Substitutions in a nanobody against a BYS1 domain protein

The target is a BYS1 domain protein from Lindgomycetaceae.

Target sequence: MRLVAAISAIVAFSLASTAHAAFASVVNQCDTSVWITSTDSKTGPTTQIASTGIWSEALHFDPKTGIAITITTTKDGLWTAASTITYSYTINQASNLVYYDLDMKYGLNAAWTKGQLLVTTPYANCSSISWLHGVPPLDDRTQACQITDILLTLCAPE

Starting nanobody, numbered sequentially rather than by an antibody scheme: QVQLQESGGGLVQAGGSLRLSCAASGRTFGIRAMAWFRQTPGKEREFVAAIDWDDDDTLYADSVKGRLTISRGNAKNTVSLQMNVLKPDDTAVYYCAALVKGSRNVYDYWGQGTQVTVSS

Backbone model:
């Protein structure tokens, strides 16, 4: 699996002296819209993201819980328990690490089976998460990286 | 941790009514929504109704609109499902579920279910 580290190269340039927020992002390369809700100890609004669209938030810390970005195939899917991808992260500020994970609840939906569900970072030495055709690998585990952008691509090319 | 206990199931004739109740206990202050689901043997669990804990907004499956009503119960941390004009197709085990604000934003808490049987 290839890591594209374009943002890391920019950050390593002399502009690295400027504070730059790292982001959790979702790119929708599926053929249909998805609905995304970010939740910490409070629940954010649900946003529709059309095919080819992008959703982002700045990485943040919640002292009570990790951050869950839930992605459903229908507007009310969070409430109806539709097939749900949970793209989660938490920050350990003392160690300067972000932990990230994928999970799926309520069964696999055909919308998720094109290509792969792919989580990447700009750093080649940090592990990606790859769910070919929406199916978690046998060794599916939470991953860690130094605090950086994390990007979930839905229906990513294989 | 949240525990959920359903009550009110039973046998009723078609066209009849039944009222289900679900009581939540434990760490209930974080509940965002409560919902009813139902399941018949050999089929997947089906959404019935949900109520948002903050503003009492409701959502219903099309198959139950106008016949079933979800509401907050009279007792603290309860939800009710008023079931009217019951049909044999409504026969199922009815499960209460709670969606808690936090790290997963999914229904993590489920009751054990209560049987509803609608005879013709």
């Amino acid at each position: 699996m290839r890591l594209v580290a374009a943002i890391s190269a920019i950050v390593a340039f002399s502009l690295a002296s400027t504070a730059h927020a790292a982001f959790a992002s979702v790119v929708n390369q599926c053929d249909t819209s998805v609905w995304i809700t970010s939740t910490d100890s409070k629940t954010g609004p649900t946003t529709q993201i059309a095919s080819t669209g992008i959703w982002s938030e700045a990485l943040h810390f919640d002292p009570k819980t990790g951050i869950a970005i839930t992605i459903t195939t229908t507007k009310d899917g969070l409430w109806t328990a539709a097939s749900t991808i949970t793209y989660s992260y938490t920050i350990n500020q003392a160690s300067n690490l972000v932990y990230y994970d994928l999970d799926m609840k309520y069964g696999l939906n055909a919308a998720w089976t094109k290509g792969q569900l792919l989580v990447t970072t700009p750093y080649a030495n940090c592990s990606s998460i790859s769910w070919l055709h929406g199916v978690p690998p046998l060794d599916d585990r939470t991953q860690a990286c130094q605090i950086t952008d994390i990007l979930l691509t839905l229906c990513a090319p294989e | 941790q949240v525990q959920l206990q359903e009550s009110g199931g039973g046998l009723v004739q078609a066209g009849g009514s039944l009222r289900l109740s679900c009581a939540a206990s434990g760490r209930t202050f974080g509940i965002r929504a409560m919902a009813w689901f139902r399941q018949t043997p050999g089929k997947e669990r089906e959404f019935v109704a949900a109520i948002d804990w903050d503003d009492d907004d409701t959502l219903y499956a099309d198959s139950v609109k106008g016949r079933l009503t979800i509401s907050r119960g009279n007792a603290k941390n309860t939800v009710s499902l008023q079931m009217n004009v019951l049909k044999p197709d409504d026969t199922a085990v009815y499960y209460c579920a709670a969606l808690v604000k936090g790290s997963r934003n999914v229904y993590d808490y489920w009751g054990q279910g209560t049987q509803v049987t609608v005879s013709s």

All structures and binding changes below are computed, and none has been checked by experiment.

1. The first mutant combines Lys101Thr, Asn105Lys and Val106Arg in the binder's CDR3. Lys101 grazes the target, Asn105 hydrogen-bonds to target Thr39, and Val106 rests against target Thr84, Lys105 and Tyr106. Predicted binding is far worse than that of the starting design, which remains the reference. No reliable pose emerges; one possible cause is positive charge placed beside target Lys105.

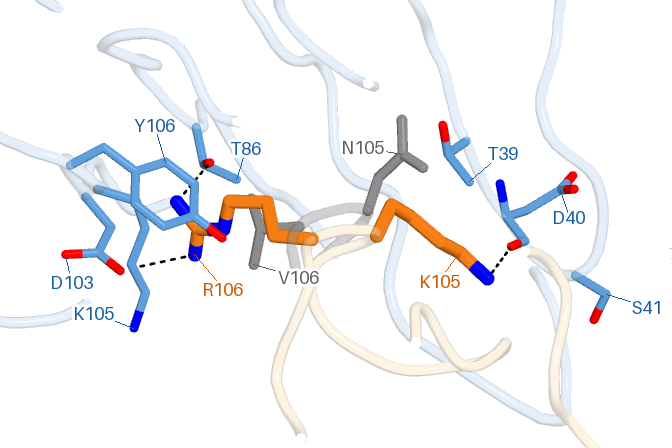
Asn105Lys and Val106Arg near target Thr39 and Lys105, with old side chains gray, new ones orange and target residues blue. These views use one predicted model apiece and draw its polar contacts as dashes; some don't hold up in repeat predictions, and the text doesn't count them.

2. Arg32Tyr replaces a CDR1 arginine that hydrogen-bonds to target Thr43. With this substitution, binding is expected to stay about the same. The tyrosine lies against target Trp79 instead, perhaps trading one useful contact for another, and is not kept.

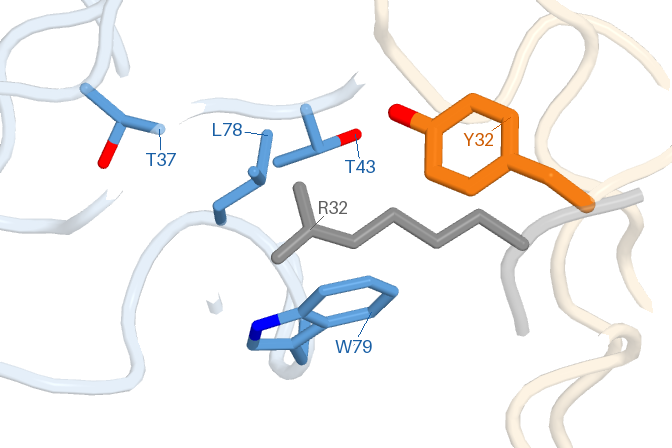
Arg32Tyr near target Thr43 and Trp79.

3. Arg32Phe, Leu59Val and Asn105Phe alter residues touching target Thr43, Asp76 and Thr39, respectively. The modelled hold is far looser. The binder cannot be placed confidently, so no single substitution can be blamed.

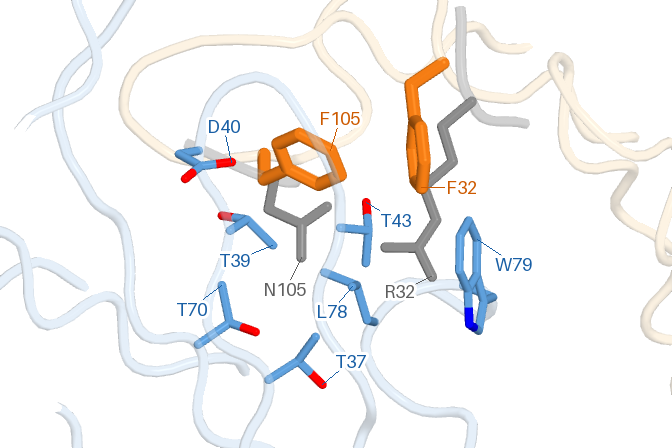
Asn105Phe and Arg32Phe near target Thr39, Thr43 and Thr70.

4. Leu59Asn and Asn105Asp change the contacts with target Asp76 and Thr39, while Tyr107Phe alters a residue that hydrogen-bonds to the backbone of target Trp79. Predicted binding drops sharply, with no dependable pose. Lost hydrogen bonding may contribute.

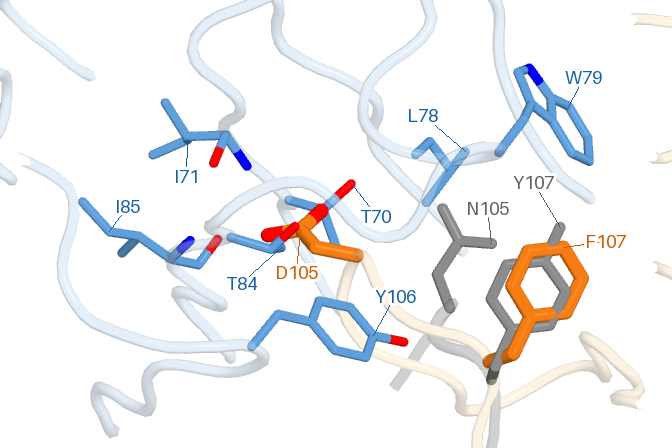
Asn105Asp and Tyr107Phe, overlaid on the reference pose, near target Thr70 and Trp79.

5. Tyr107Leu alone removes that hydrogen-bonding group and the ring lying against target Trp79 and Ala81. Computed binding goes down steeply, and the pose is uncertain. A hydrophobic side chain is evidently not enough here.

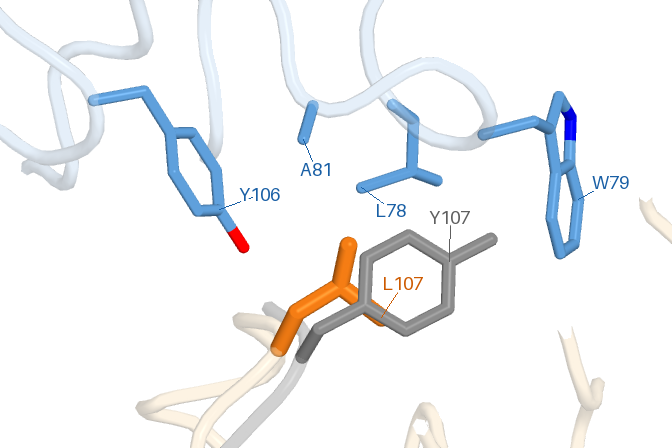
Tyr107Leu, overlaid on the reference pose, near target Trp79 and Ala81.

6. Lys101Asp and Gly102Asp change residues that skim the target around Asp40, and Arg104Gly removes an arginine that pairs with target Asp103 but sits near target Lys105. Predicted binding is better, making this mutant the reference. The new residues make little contact. Relief of repulsion from target Lys105 may outweigh the lost salt bridge, although the three effects cannot be separated.

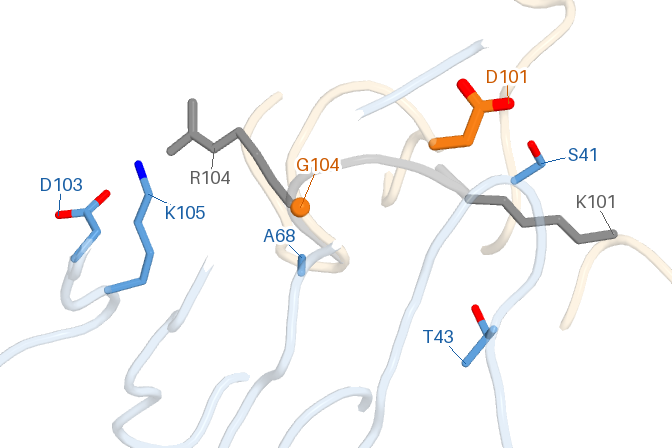
Arg104Gly and Lys101Asp near target Ser41, Asp103 and Lys105.

7. Arg32Glu, Leu99Val and Val106Leu come next. Binder Arg32 now hydrogen-bonds to target Asp40, Ser41 and Thr43; Leu99 touches target Trp79, and Val106 touches target Lys105 and Tyr106. Binding is expected to change little, and the reference stands. Glu32 and Val99 make no lasting contact, while Leu106 also reaches target Thr84, so gains and losses may cancel.

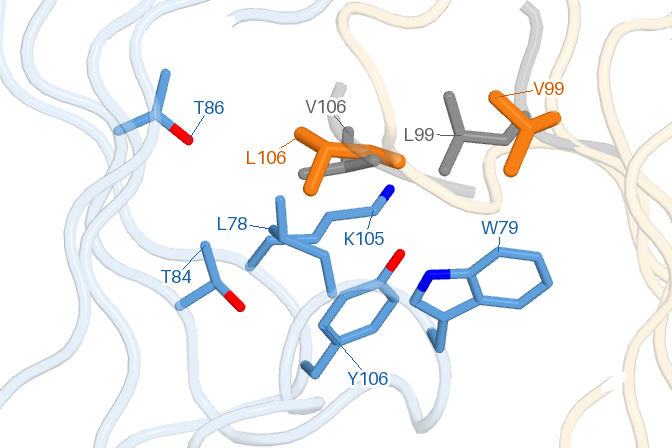
Val106Leu and Leu99Val near target Trp79, Thr84 and Tyr106.

8. Arg32Gly, Tyr107Trp and Asp108Glu alter, respectively, the bonds to the target's Asp40–Thr43 loop, the ring against target Trp79, and a salt bridge to target Lys105. The predicted hold is much looser. Trp107 keeps the tyrosine's partners, but Gly32 and Glu108 lose theirs, which may explain the decline.

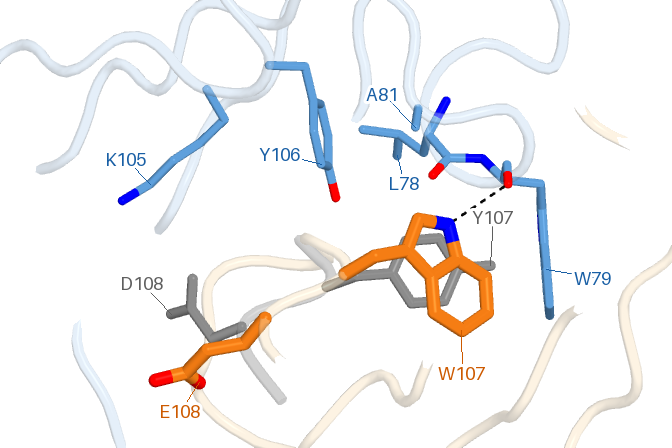
Tyr107Trp and Asp108Glu near target Trp79 and Lys105.

9. Leu99Phe and Tyr107His replace two residues on target Trp79, and Gly104Asn adds a side chain near target Ala68 and Thr70. Modelled binding falls steeply. No trustworthy pose is found, though disturbed packing around target Trp79 is plausible.

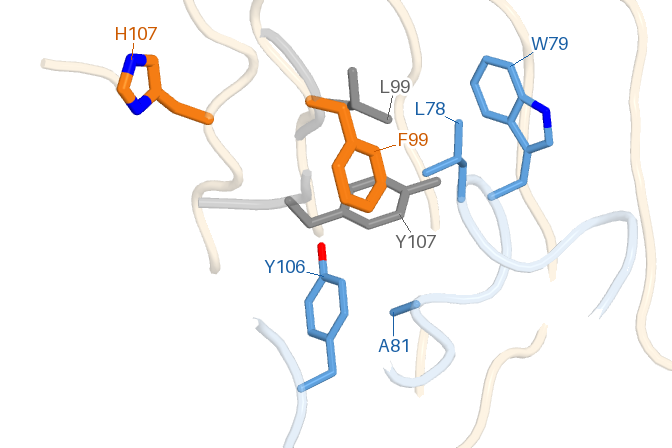
Tyr107His and Leu99Phe, overlaid on the reference pose, near target Trp79.

10. Ala33Glu, Asp101Gln and Val106Gln change residues beside target Trp79, Thr65 and Tyr106, respectively. Predicted binding goes far down, without a settled pose. Polar groups may be poor replacements for two nonpolar contacts.

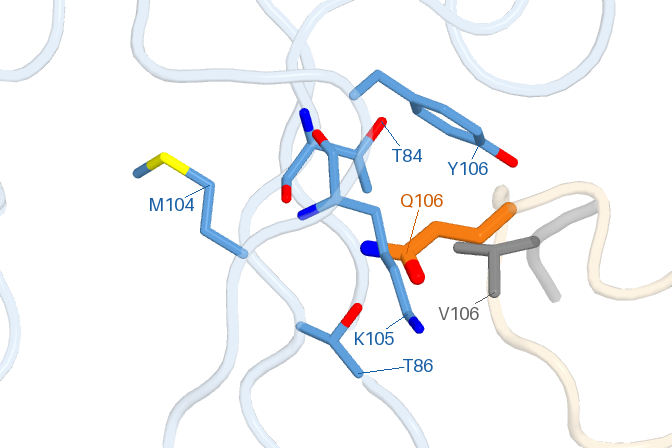
Val106Gln, overlaid on the reference pose, near target Thr84, Lys105 and Tyr106.

11. Arg32Glu alone reverses the charge of the residue bonded to the target's Asp40–Thr43 loop. Computed binding is worse than the reference's. Glutamate only brushes target Thr43 and cannot donate arginine's hydrogen bonds. This suggests that the other two substitutions in mutant 7 offset a real cost.

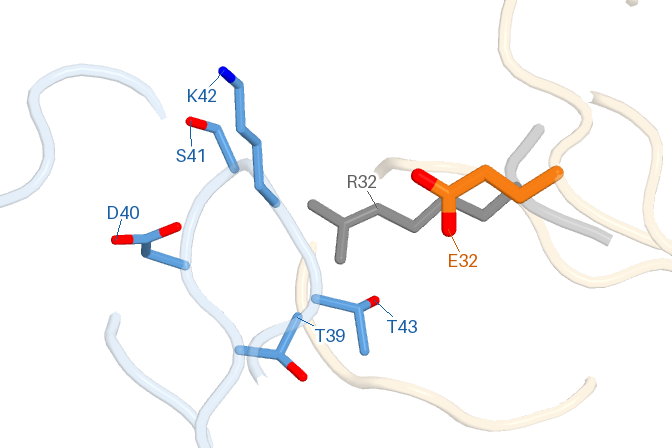
Arg32Glu near target Asp40, Ser41, Lys42 and Thr43.

12. Arg32Lys changes the same loop contact, while Leu99Phe and Tyr107Phe change two neighbors of target Trp79. Binding is expected to weaken greatly. The pose is unresolved, so contacts offer no explanation.

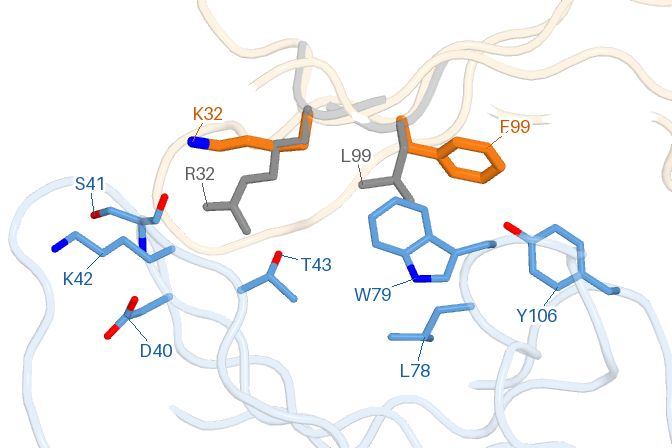
Arg32Lys and Leu99Phe, overlaid on the reference pose, near target Thr43 and Trp79.

13. Tyr107Phe alone deletes just the hydroxyl that bonds to the backbone of target Trp79. The modelled hold is far looser, with no reliable placement. That hydrogen bond probably anchors the binder, and its loss could suffice to explain mutants 4 and 12.

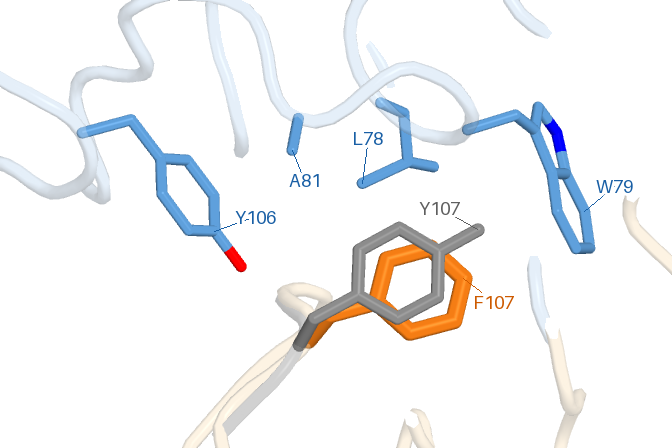
Tyr107Phe near target Leu78, Trp79, Ala81 and Tyr106.

14. Ala33Arg, Asn105Gly and Val106Leu change a contact with target Trp79, a hydrogen bond to target Thr39, and packing against target Lys105 and Tyr106. Predicted binding rises greatly, and this mutant becomes the reference. Binder Arg33 and Ala50 lie against target Trp79, Leu106 adds target Thr84, and Gly105 gives up the hydrogen bond. Fuller packing and a more flexible CDR3 may both help, but no substitution is isolated.

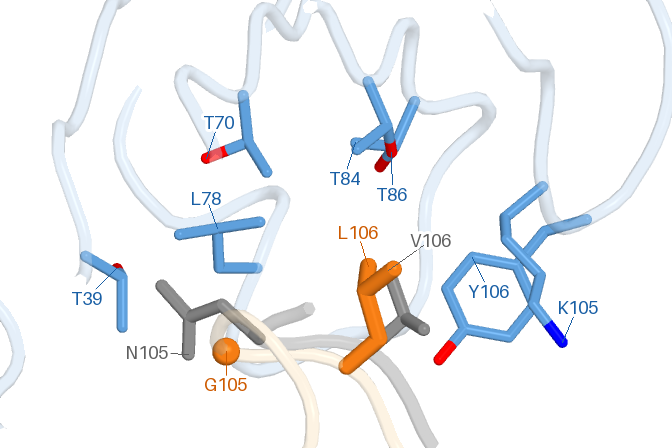
Val106Leu and Asn105Gly near target Thr39, Thr84 and Tyr106.

15. Leu99Val shortens a binder residue that no longer touches the target consistently. Computed binding goes up, and the substitution joins the reference. Valine makes no lasting contact either, so contacts do not explain the gain; an effect on CDR3 shape is possible.

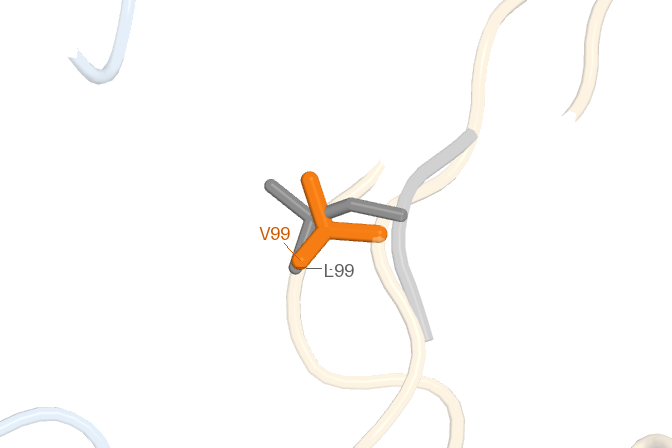
Leu99Val, with no target residue near enough to draw.

16. Arg33Val and Asp52Glu alter two residues on target Trp79, and Leu106Tyr enlarges the one on target Thr84, Lys105 and Tyr106. Predicted binding is far worse than the reference's. The new tyrosine hydrogen-bonds to target Thr86 and Glu52 retains its contact, but Val33 loses touch with target Trp79. That loss, or the tyrosine's bulk, may outweigh the added bond.

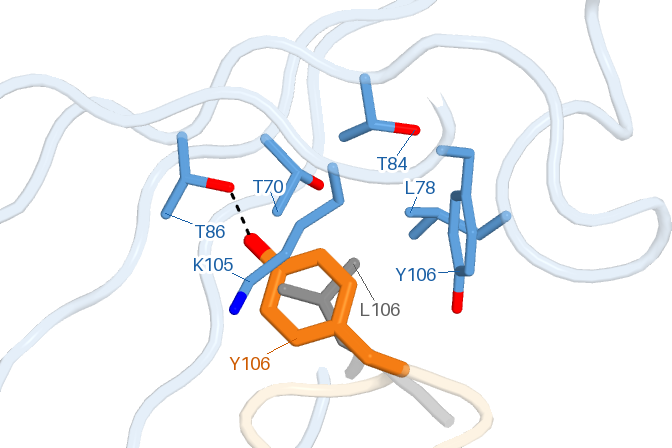
Leu106Tyr near target Thr84, Thr86 and Lys105.

17. Asp57Arg and Leu59Val change CDR2 residues that respectively graze target Trp79 and rest on target Asp76 and Trp79; Gly104Arg restores arginine near target Ala68. Binding is expected to weaken. Arg57 gains a salt bridge to target Asp76 and Arg104 a hydrogen bond to target Ser88, but packing on target Lys42 and Thr84 is lost. The new bonds may come at the price of a shifted fit.

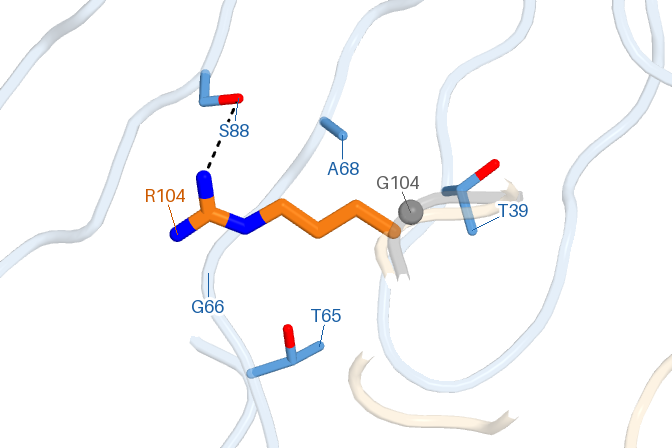
Gly104Arg near target Ala68 and Ser88.

18. Arg32Thr, Arg33Met and Leu106Ala replace residues touching target Lys42, Trp79 and the Thr84 patch, respectively. The predicted hold is looser. Met33 still meets target Trp79, but Thr32 loses contact and Ala106 keeps only target Lys105, suggesting that the shorter side chains cover too little surface.

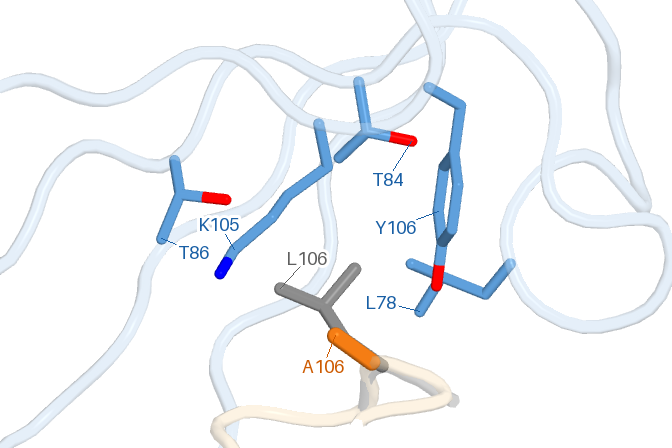
Leu106Ala near target Thr84, Lys105 and Tyr106.

The best design is mutant 15, which is predicted to bind far better than the start and has a confidently modelled interface. It carries Ala33Arg, Leu99Val, Lys101Asp, Gly102Asp, Arg104Gly, Asn105Gly and Val106Leu.

Final sequence: QVQLQESGGGLVQAGGSLRLSCAASGRTFGIRRMAWFRQTPGKEREFVAAIDWDDDDTLYADSVKGRLTISRGNAKNTVSLQMNVLKPDDTAVYYCAAVVDDSGGLYDYWGQGTQVTVSS

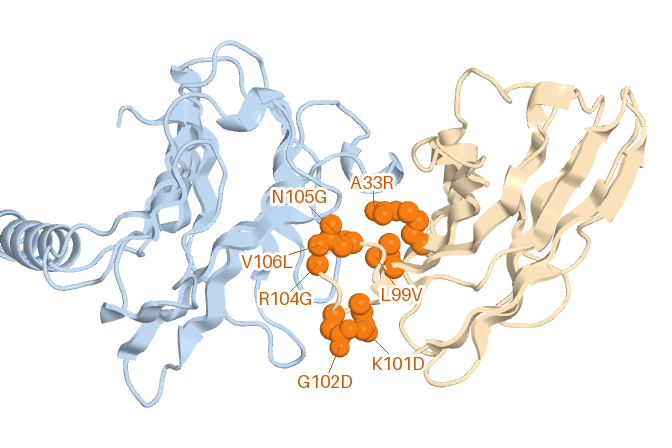
The final complex, with the target pale blue, the binder pale orange and substituted side chains as orange spheres.

The predictions favor a binder that surrounds target Trp79, here with Arg33, Phe47, Ala50, Asp52, Leu59 and Tyr107, while binder Phe37 covers target Thr80 and Ala81. The clearest preference is tyrosine at binder position 107, which supplies both a ring and a hydroxyl. Valine is favored over leucine at 99 in the final setting, and arginine suits 32, although tyrosine matches it in the starting design. Evidence from combined substitutions supports a medium-sized hydrophobic residue at 106, a long side chain at 33, aspartates at 101 and 102, and glycines at 104 and 105.

The predictions disfavor replacing binder Tyr107 or placing glutamate at 32. Less certainly, they disfavor positive charge near target Lys105 and polar or very small residues at binder position 106. Added salt bridges and hydrogen bonds do not ensure better predicted binding when existing packing is lost.